Side-chain replacements in a minibinder against ribose-5-phosphate isomerase

The target is ribose-5-phosphate isomerase from Liquorilactobacillus.

Target sequence: MRIITAITERALEFIKPGMTISLGGGSNVHDLAVALATKPQLKLTLCTPSELTYQACLKLGLKMTTLTQIKDLDLAFDGCDSLDYQLRALKSNGGIHTLEKICAQKAQAYIILTKSERLTPQLNPAIPLTLEVISPAVSTVSSLLSAPGIQIQQRLASTVASFARTPSGNCLLDCYAQNWHEITTFAHKAASLNGVIGTSFFEDYVTNVLALEADNSVKEIRKDEFK

Starting binder sequence: SEYDENLDEMNVEELLFIVVVLIFQALDEGVPESDLDEAYELRDKGRDMMADEGDPKEIKAIFIKAIKVLQKKIKEQRAKN

All structures and binding outcomes here are computed predictions, and none comes from an experiment.

Problem: How does the starting binder fare with L16V+F17L, both in its first helix?

Solution: The calculation favors the pair, and this design becomes the parent, the best so far, on which the next step builds. Val16 rests on target Thr38 as leucine did. Leu17 keeps the phenylalanine's contact with Thr38 but trades target Val34 for Arg2. Smaller hydrophobic groups may fit more easily here, though neither replacement can be credited alone.

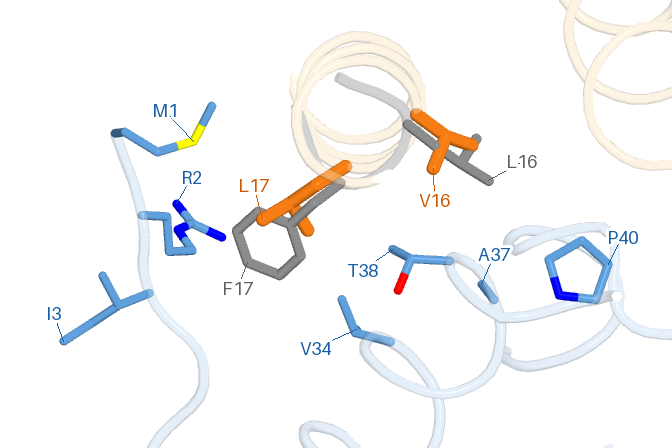
L16V+F17L near target Arg2, Val34 and Thr38, with old side chains gray, new ones orange and target residues blue. Dashes in these pictures mark polar contacts in a single prediction; a bond that most other predictions lack is treated as absent in the text.

Problem: What follows from L27Q+M50L, one in each of the binder's first two helices?

Solution: The variant badly underperforms in silico and is dropped. In the parent, Leu27 lies against target Lys59 and Met50 against Pro40; now no reliable binding pose emerges. A polar amide or a branched leucine may spoil these nonpolar contacts.

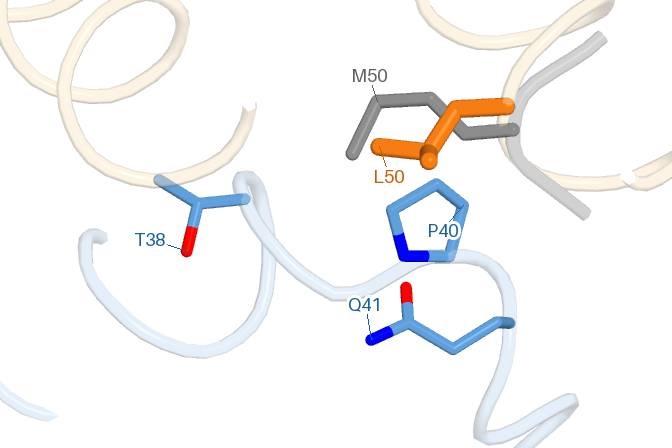
M50L beside target Thr38, Pro40 and Gln41.

Problem: What does R47W do in the binder's second helix?

Solution: It is strongly disfavored by the calculation, so the parent stays. Arg47 donates hydrogen bonds to the backbone of target Ala37 and Gly61 and leans on Pro40. With tryptophan the pose becomes uncertain, probably because a rigid, bulky ring cannot reach those carbonyls.

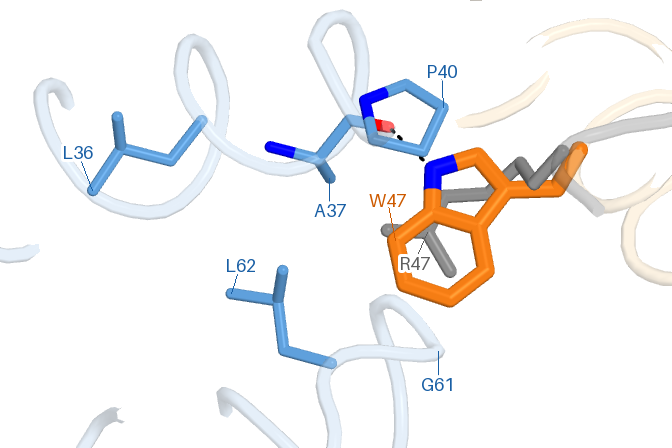
R47W near target Ala37, Pro40 and Gly61.

Problem: How does R43P+R47A compare with the parent?

Solution: It underperforms by a wide margin in silico and is discarded. The parent's Arg43 hydrogen-bonds to the backbone of target Lys59 and touches Leu60. Neither new side chain can donate a hydrogen bond, and proline may also distort the second helix. No dependable pose remains.

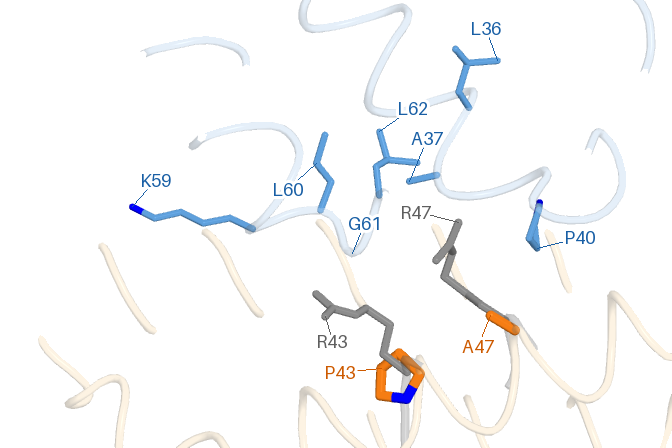
R43P+R47A, laid onto the parent's pose, near target Ala37, Lys59 and Gly61.

Problem: What comes of E14Y+L17Q in the first helix?

Solution: The calculation heavily disfavors it, and the parent stands. Tyr14 reaches target Met1, where glutamate had no steady partner. Gln17 keeps Thr38 and swaps Arg2 for Ile3. Binder Phe24 shifts from target Lys59 to Val34, and Arg43 gains a hydrogen bond to the Leu60 backbone. A polar amide among hydrophobic neighbors may be the cost.

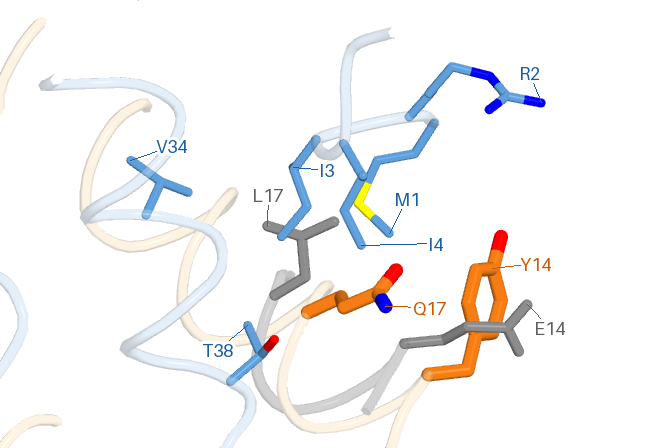
E14Y+L17Q near target Met1, Ile3 and Thr38.

Problem: Does V21I, in the first helix, change the prediction?

Solution: The variant is about level with the parent in silico and is not kept. Val21 only grazes target Arg2, isoleucine finds no lasting partner, and binder Phe24 loses target Lys59. Position 21 seems peripheral.

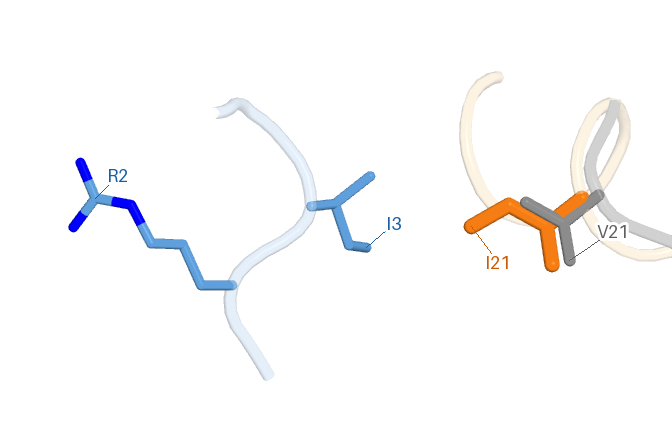
V21I near target Arg2 and Ile3.

Problem: How is F24W+R47K judged?

Solution: It is sharply disfavored by the calculation and set aside. Trp24, in the first helix, keeps target Leu60 but exchanges Lys59 for Ala56. Lys47 retains arginine's contacts and adds a hydrogen bond to the target's Leu60 backbone. The contacts do not explain so large a loss.

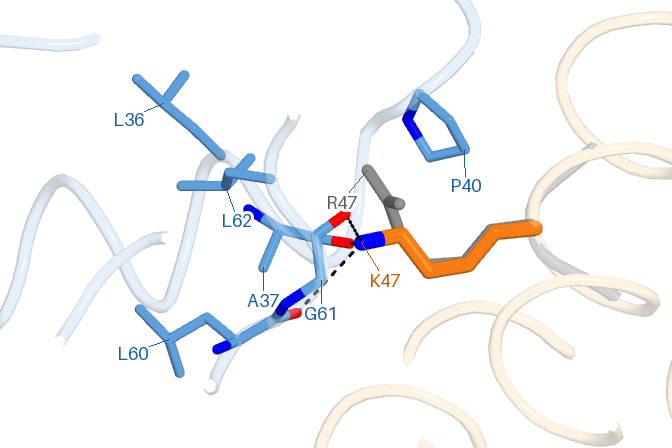
R47K near target Ala37, Leu60 and Gly61.

Problem: Where does L17M+V21N leave the design?

Solution: The calculation has no real preference, so the parent remains. Met17 covers target Val34 and Thr38 instead of Arg2 and Thr38, Asn21 merely brushes Met1 and Arg2, and binder Phe24 loses target Lys59. Another hydrophobic chain seems acceptable at position 17.

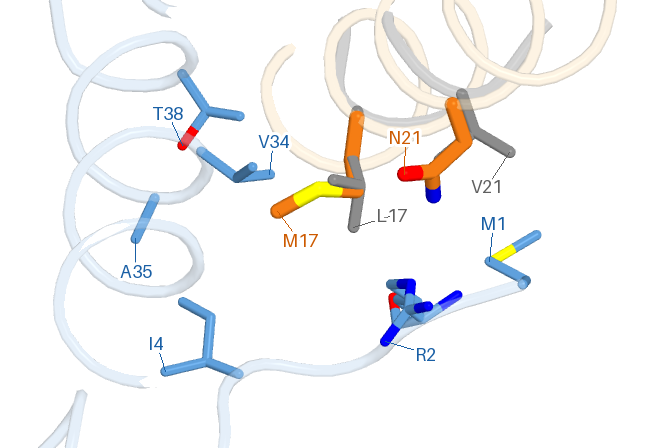
L17M+V21N near target Arg2, Val34 and Thr38.

Problem: What is predicted for V16A+R47W?

Solution: The pair greatly underperforms in silico and is abandoned. Alanine shortens the side chain resting on target Thr38, tryptophan displaces arginine from the target's backbone, and no trustworthy pose results. R47W does similar damage alone, so little is learned about Ala16.

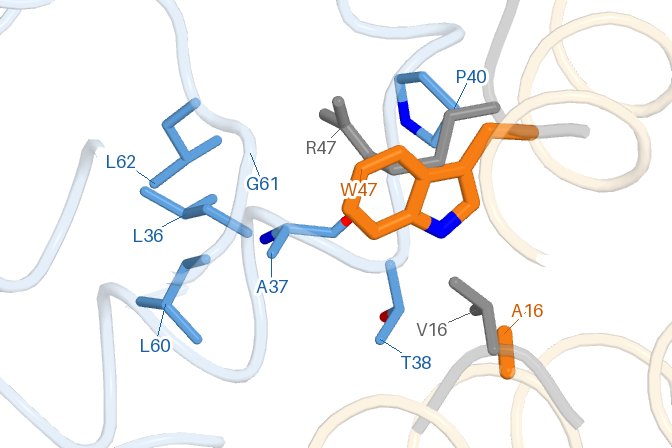
V16A+R47W near target Ala37, Thr38 and Gly61.

Problem: What happens with E13W+R43I?

Solution: The calculation strongly disfavors this step, leaving the parent in place. Glu13, in the first helix, forms a salt bridge with target Lys39, and Arg43 bonds to the Lys59 backbone. The hydrophobic replacements can reproduce neither interaction, which may be why the pose is unresolved.

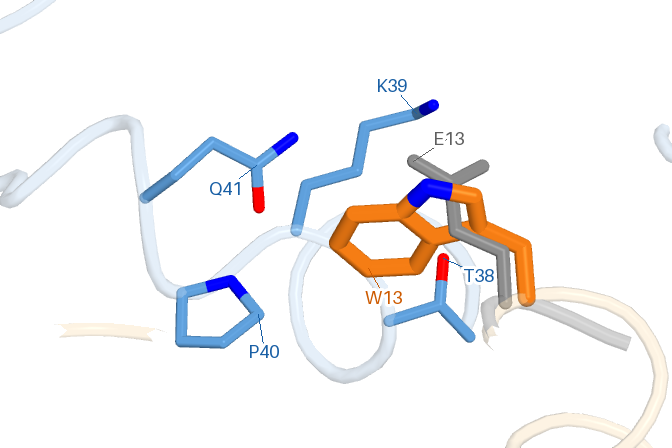
E13W, laid onto the parent's pose, near target Lys39 and Gln41.

Problem: How does the second helix take R47L+A51P?

Solution: In silico the variant underperforms severely, and it is not retained. Leu47 still touches target Pro40 but forfeits the backbone hydrogen bonds. Pro51 adds target Gln41 to alanine's contact with Pro40, yet may strain the helix.

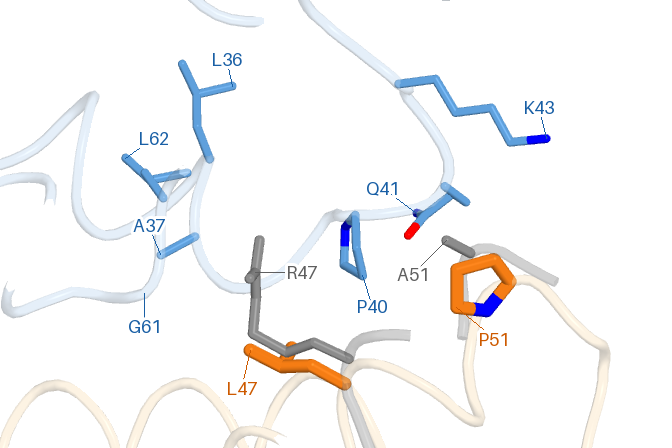
R47L+A51P near target Ala37, Pro40 and Gln41.

Problem: What is the effect of L17Y+V20L in the first helix?

Solution: This design outperforms the parent in silico and succeeds it. Tyr17 moves from target Arg2 and Thr38 onto Ile3 and Val34. Leu20 keeps valine's contact with Leu60 and extends to Ala37, which binder Arg47 now packs against too. Together, the larger side chains plausibly cover this hydrophobic surface more fully.

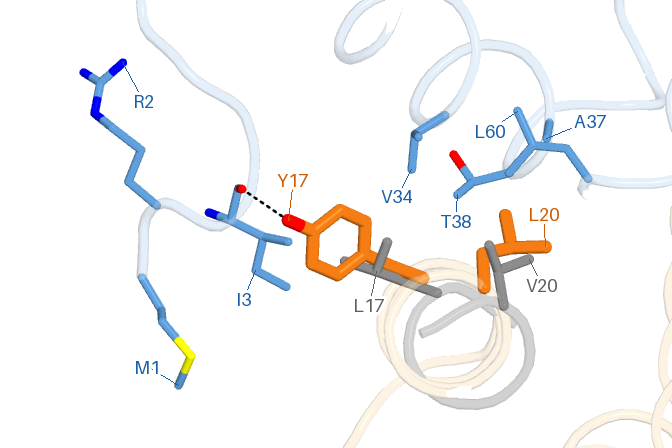
L17Y+V20L near target Ile3, Val34, Ala37 and Leu60.

Problem: How does E13N+V16N perform?

Solution: It is deeply disfavored by the calculation and goes no further. Asn13 lacks the charge to pair with target Lys39, and Asn16 puts a polar group where valine met Thr38. Either could account for the absence of a credible pose.

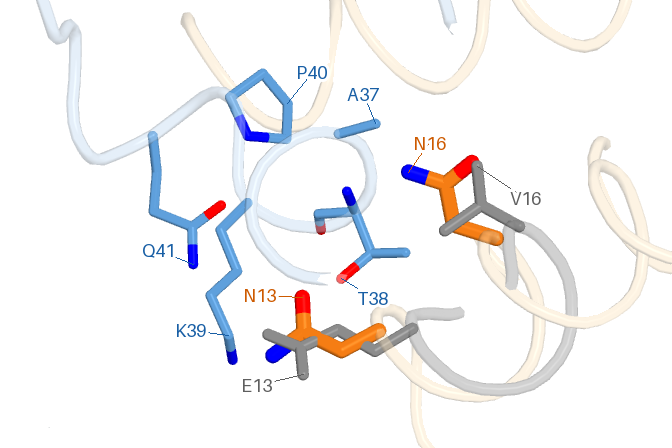
E13N+V16N near target Thr38 and Lys39.

Problem: What does E14V do on its own?

Solution: It underperforms in silico, and Glu14 stays. Glutamate only skims target Ile3 and valine only skims Met1, so contacts offer little explanation. Valine's lower helix propensity may contribute.

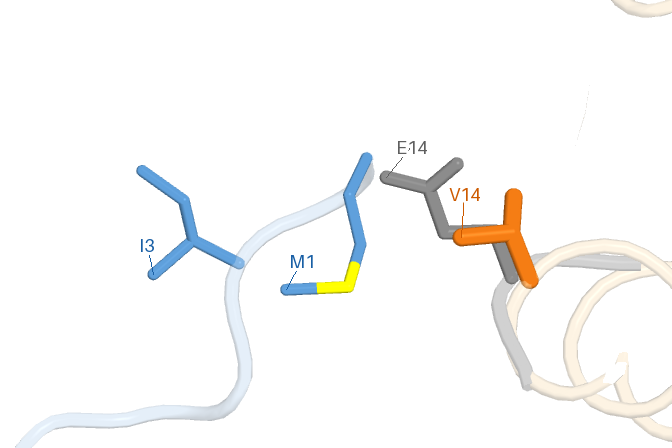
E14V near target Met1 and Ile3.

Problem: What results from Y17E+A51P?

Solution: The calculation disfavors it by a large margin, so the parent holds. Glu17 hydrogen-bonds to the backbone of target Ile3 but gives up tyrosine's packing on Ile3 and Val34. Pro51 again touches target Pro40 and Gln41, while binder Arg47 loses its packing on Ala37. Lost hydrophobic cover, helix strain or both may be responsible.

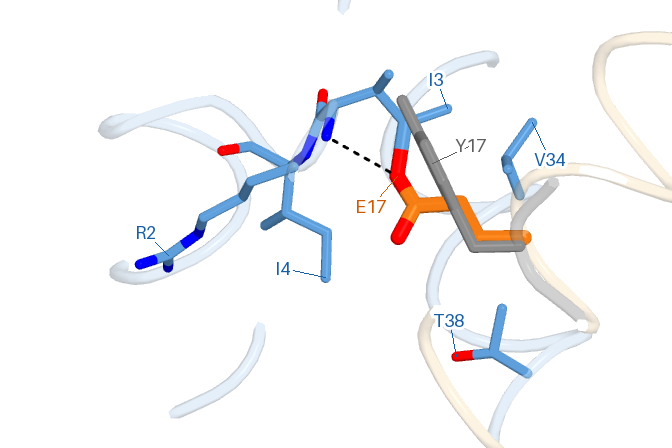
Y17E near target Ile3 and Val34.

Problem: How does R47Q compare with the parent?

Solution: Glutamine is favored by the calculation, making this the new parent. Gln47 keeps the hydrogen bond to the backbone of target Ala37 and bonds to Leu60 instead of Gly61, though arginine's packing on Ala37 and Pro40 disappears. Binder Asp48 gains a salt bridge with target Lys63. A shorter, neutral donor may suit this lysine-flanked site.

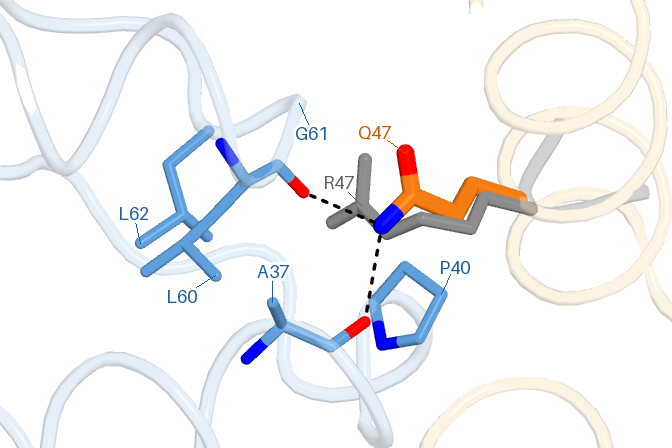
R47Q near target Ala37, Leu60 and Gly61.

Problem: What does E13L+F24Q bring?

Solution: The pair underperforms in silico and is not adopted. Leu13 rests on target Thr38 in place of the salt bridge to Lys39. Gln24 makes no steady contact, whereas phenylalanine lies across target Ala56, Lys59 and Leu60. Either loss could matter.

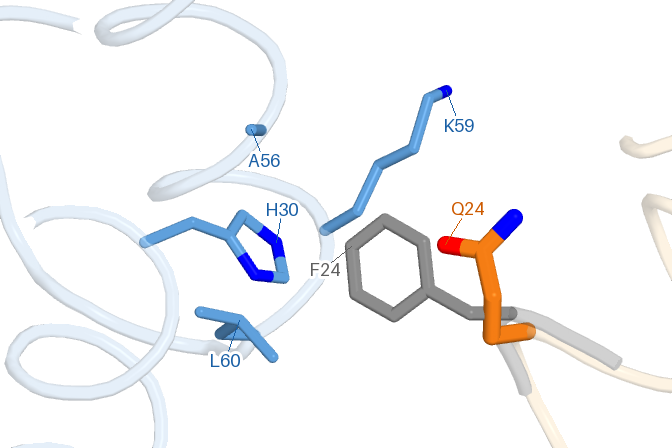
F24Q near target Ala56, Lys59 and Leu60.

The best design carries L16V+F17Y+V20L+R47Q. It far outperforms the starting binder in silico, and its interface is predicted with confidence.

Final binder sequence: SEYDENLDEMNVEELVYIVLVLIFQALDEGVPESDLDEAYELRDKGQDMMADEGDPKEIKAIFIKAIKVLQKKIKEQRAKN

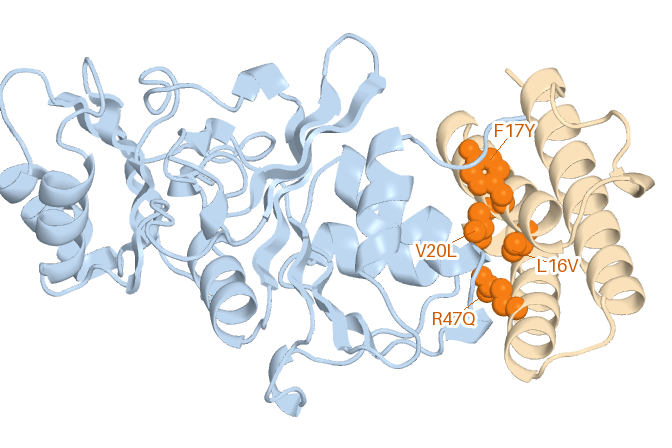
The final complex, with the target pale blue, the binder pale orange and side chains that differ from the start as orange spheres.

For this target, the predictions favor a hydrophobic face on the binder's first helix: Val16 on target Thr38, Tyr17 on Ile3 and Val34, Leu20 on Ala37 and Leu60, Phe24 on Ala56, Lys59 and Leu60, and Leu27 on Lys59. On the binder's second helix they favor hydrogen-bond donors, Arg43 and Gln47, facing the target backbone at Ala37, Lys59 and Leu60, with nonpolar Met50 and Ala51 against target Pro40. Acidic Glu13 and Asp48 on the binder pair with target Lys39 and Lys63, while binder position 21 appears to matter little.

The predictions argue against tryptophan at binder position 47 and valine at 14. With less certainty, since these replacements come in pairs, they also disfavor prolines in the second helix, losing Glu13 or Arg43, glutamine, asparagine or glutamate on the hydrophobic face, and the combination of Trp24 with Lys47.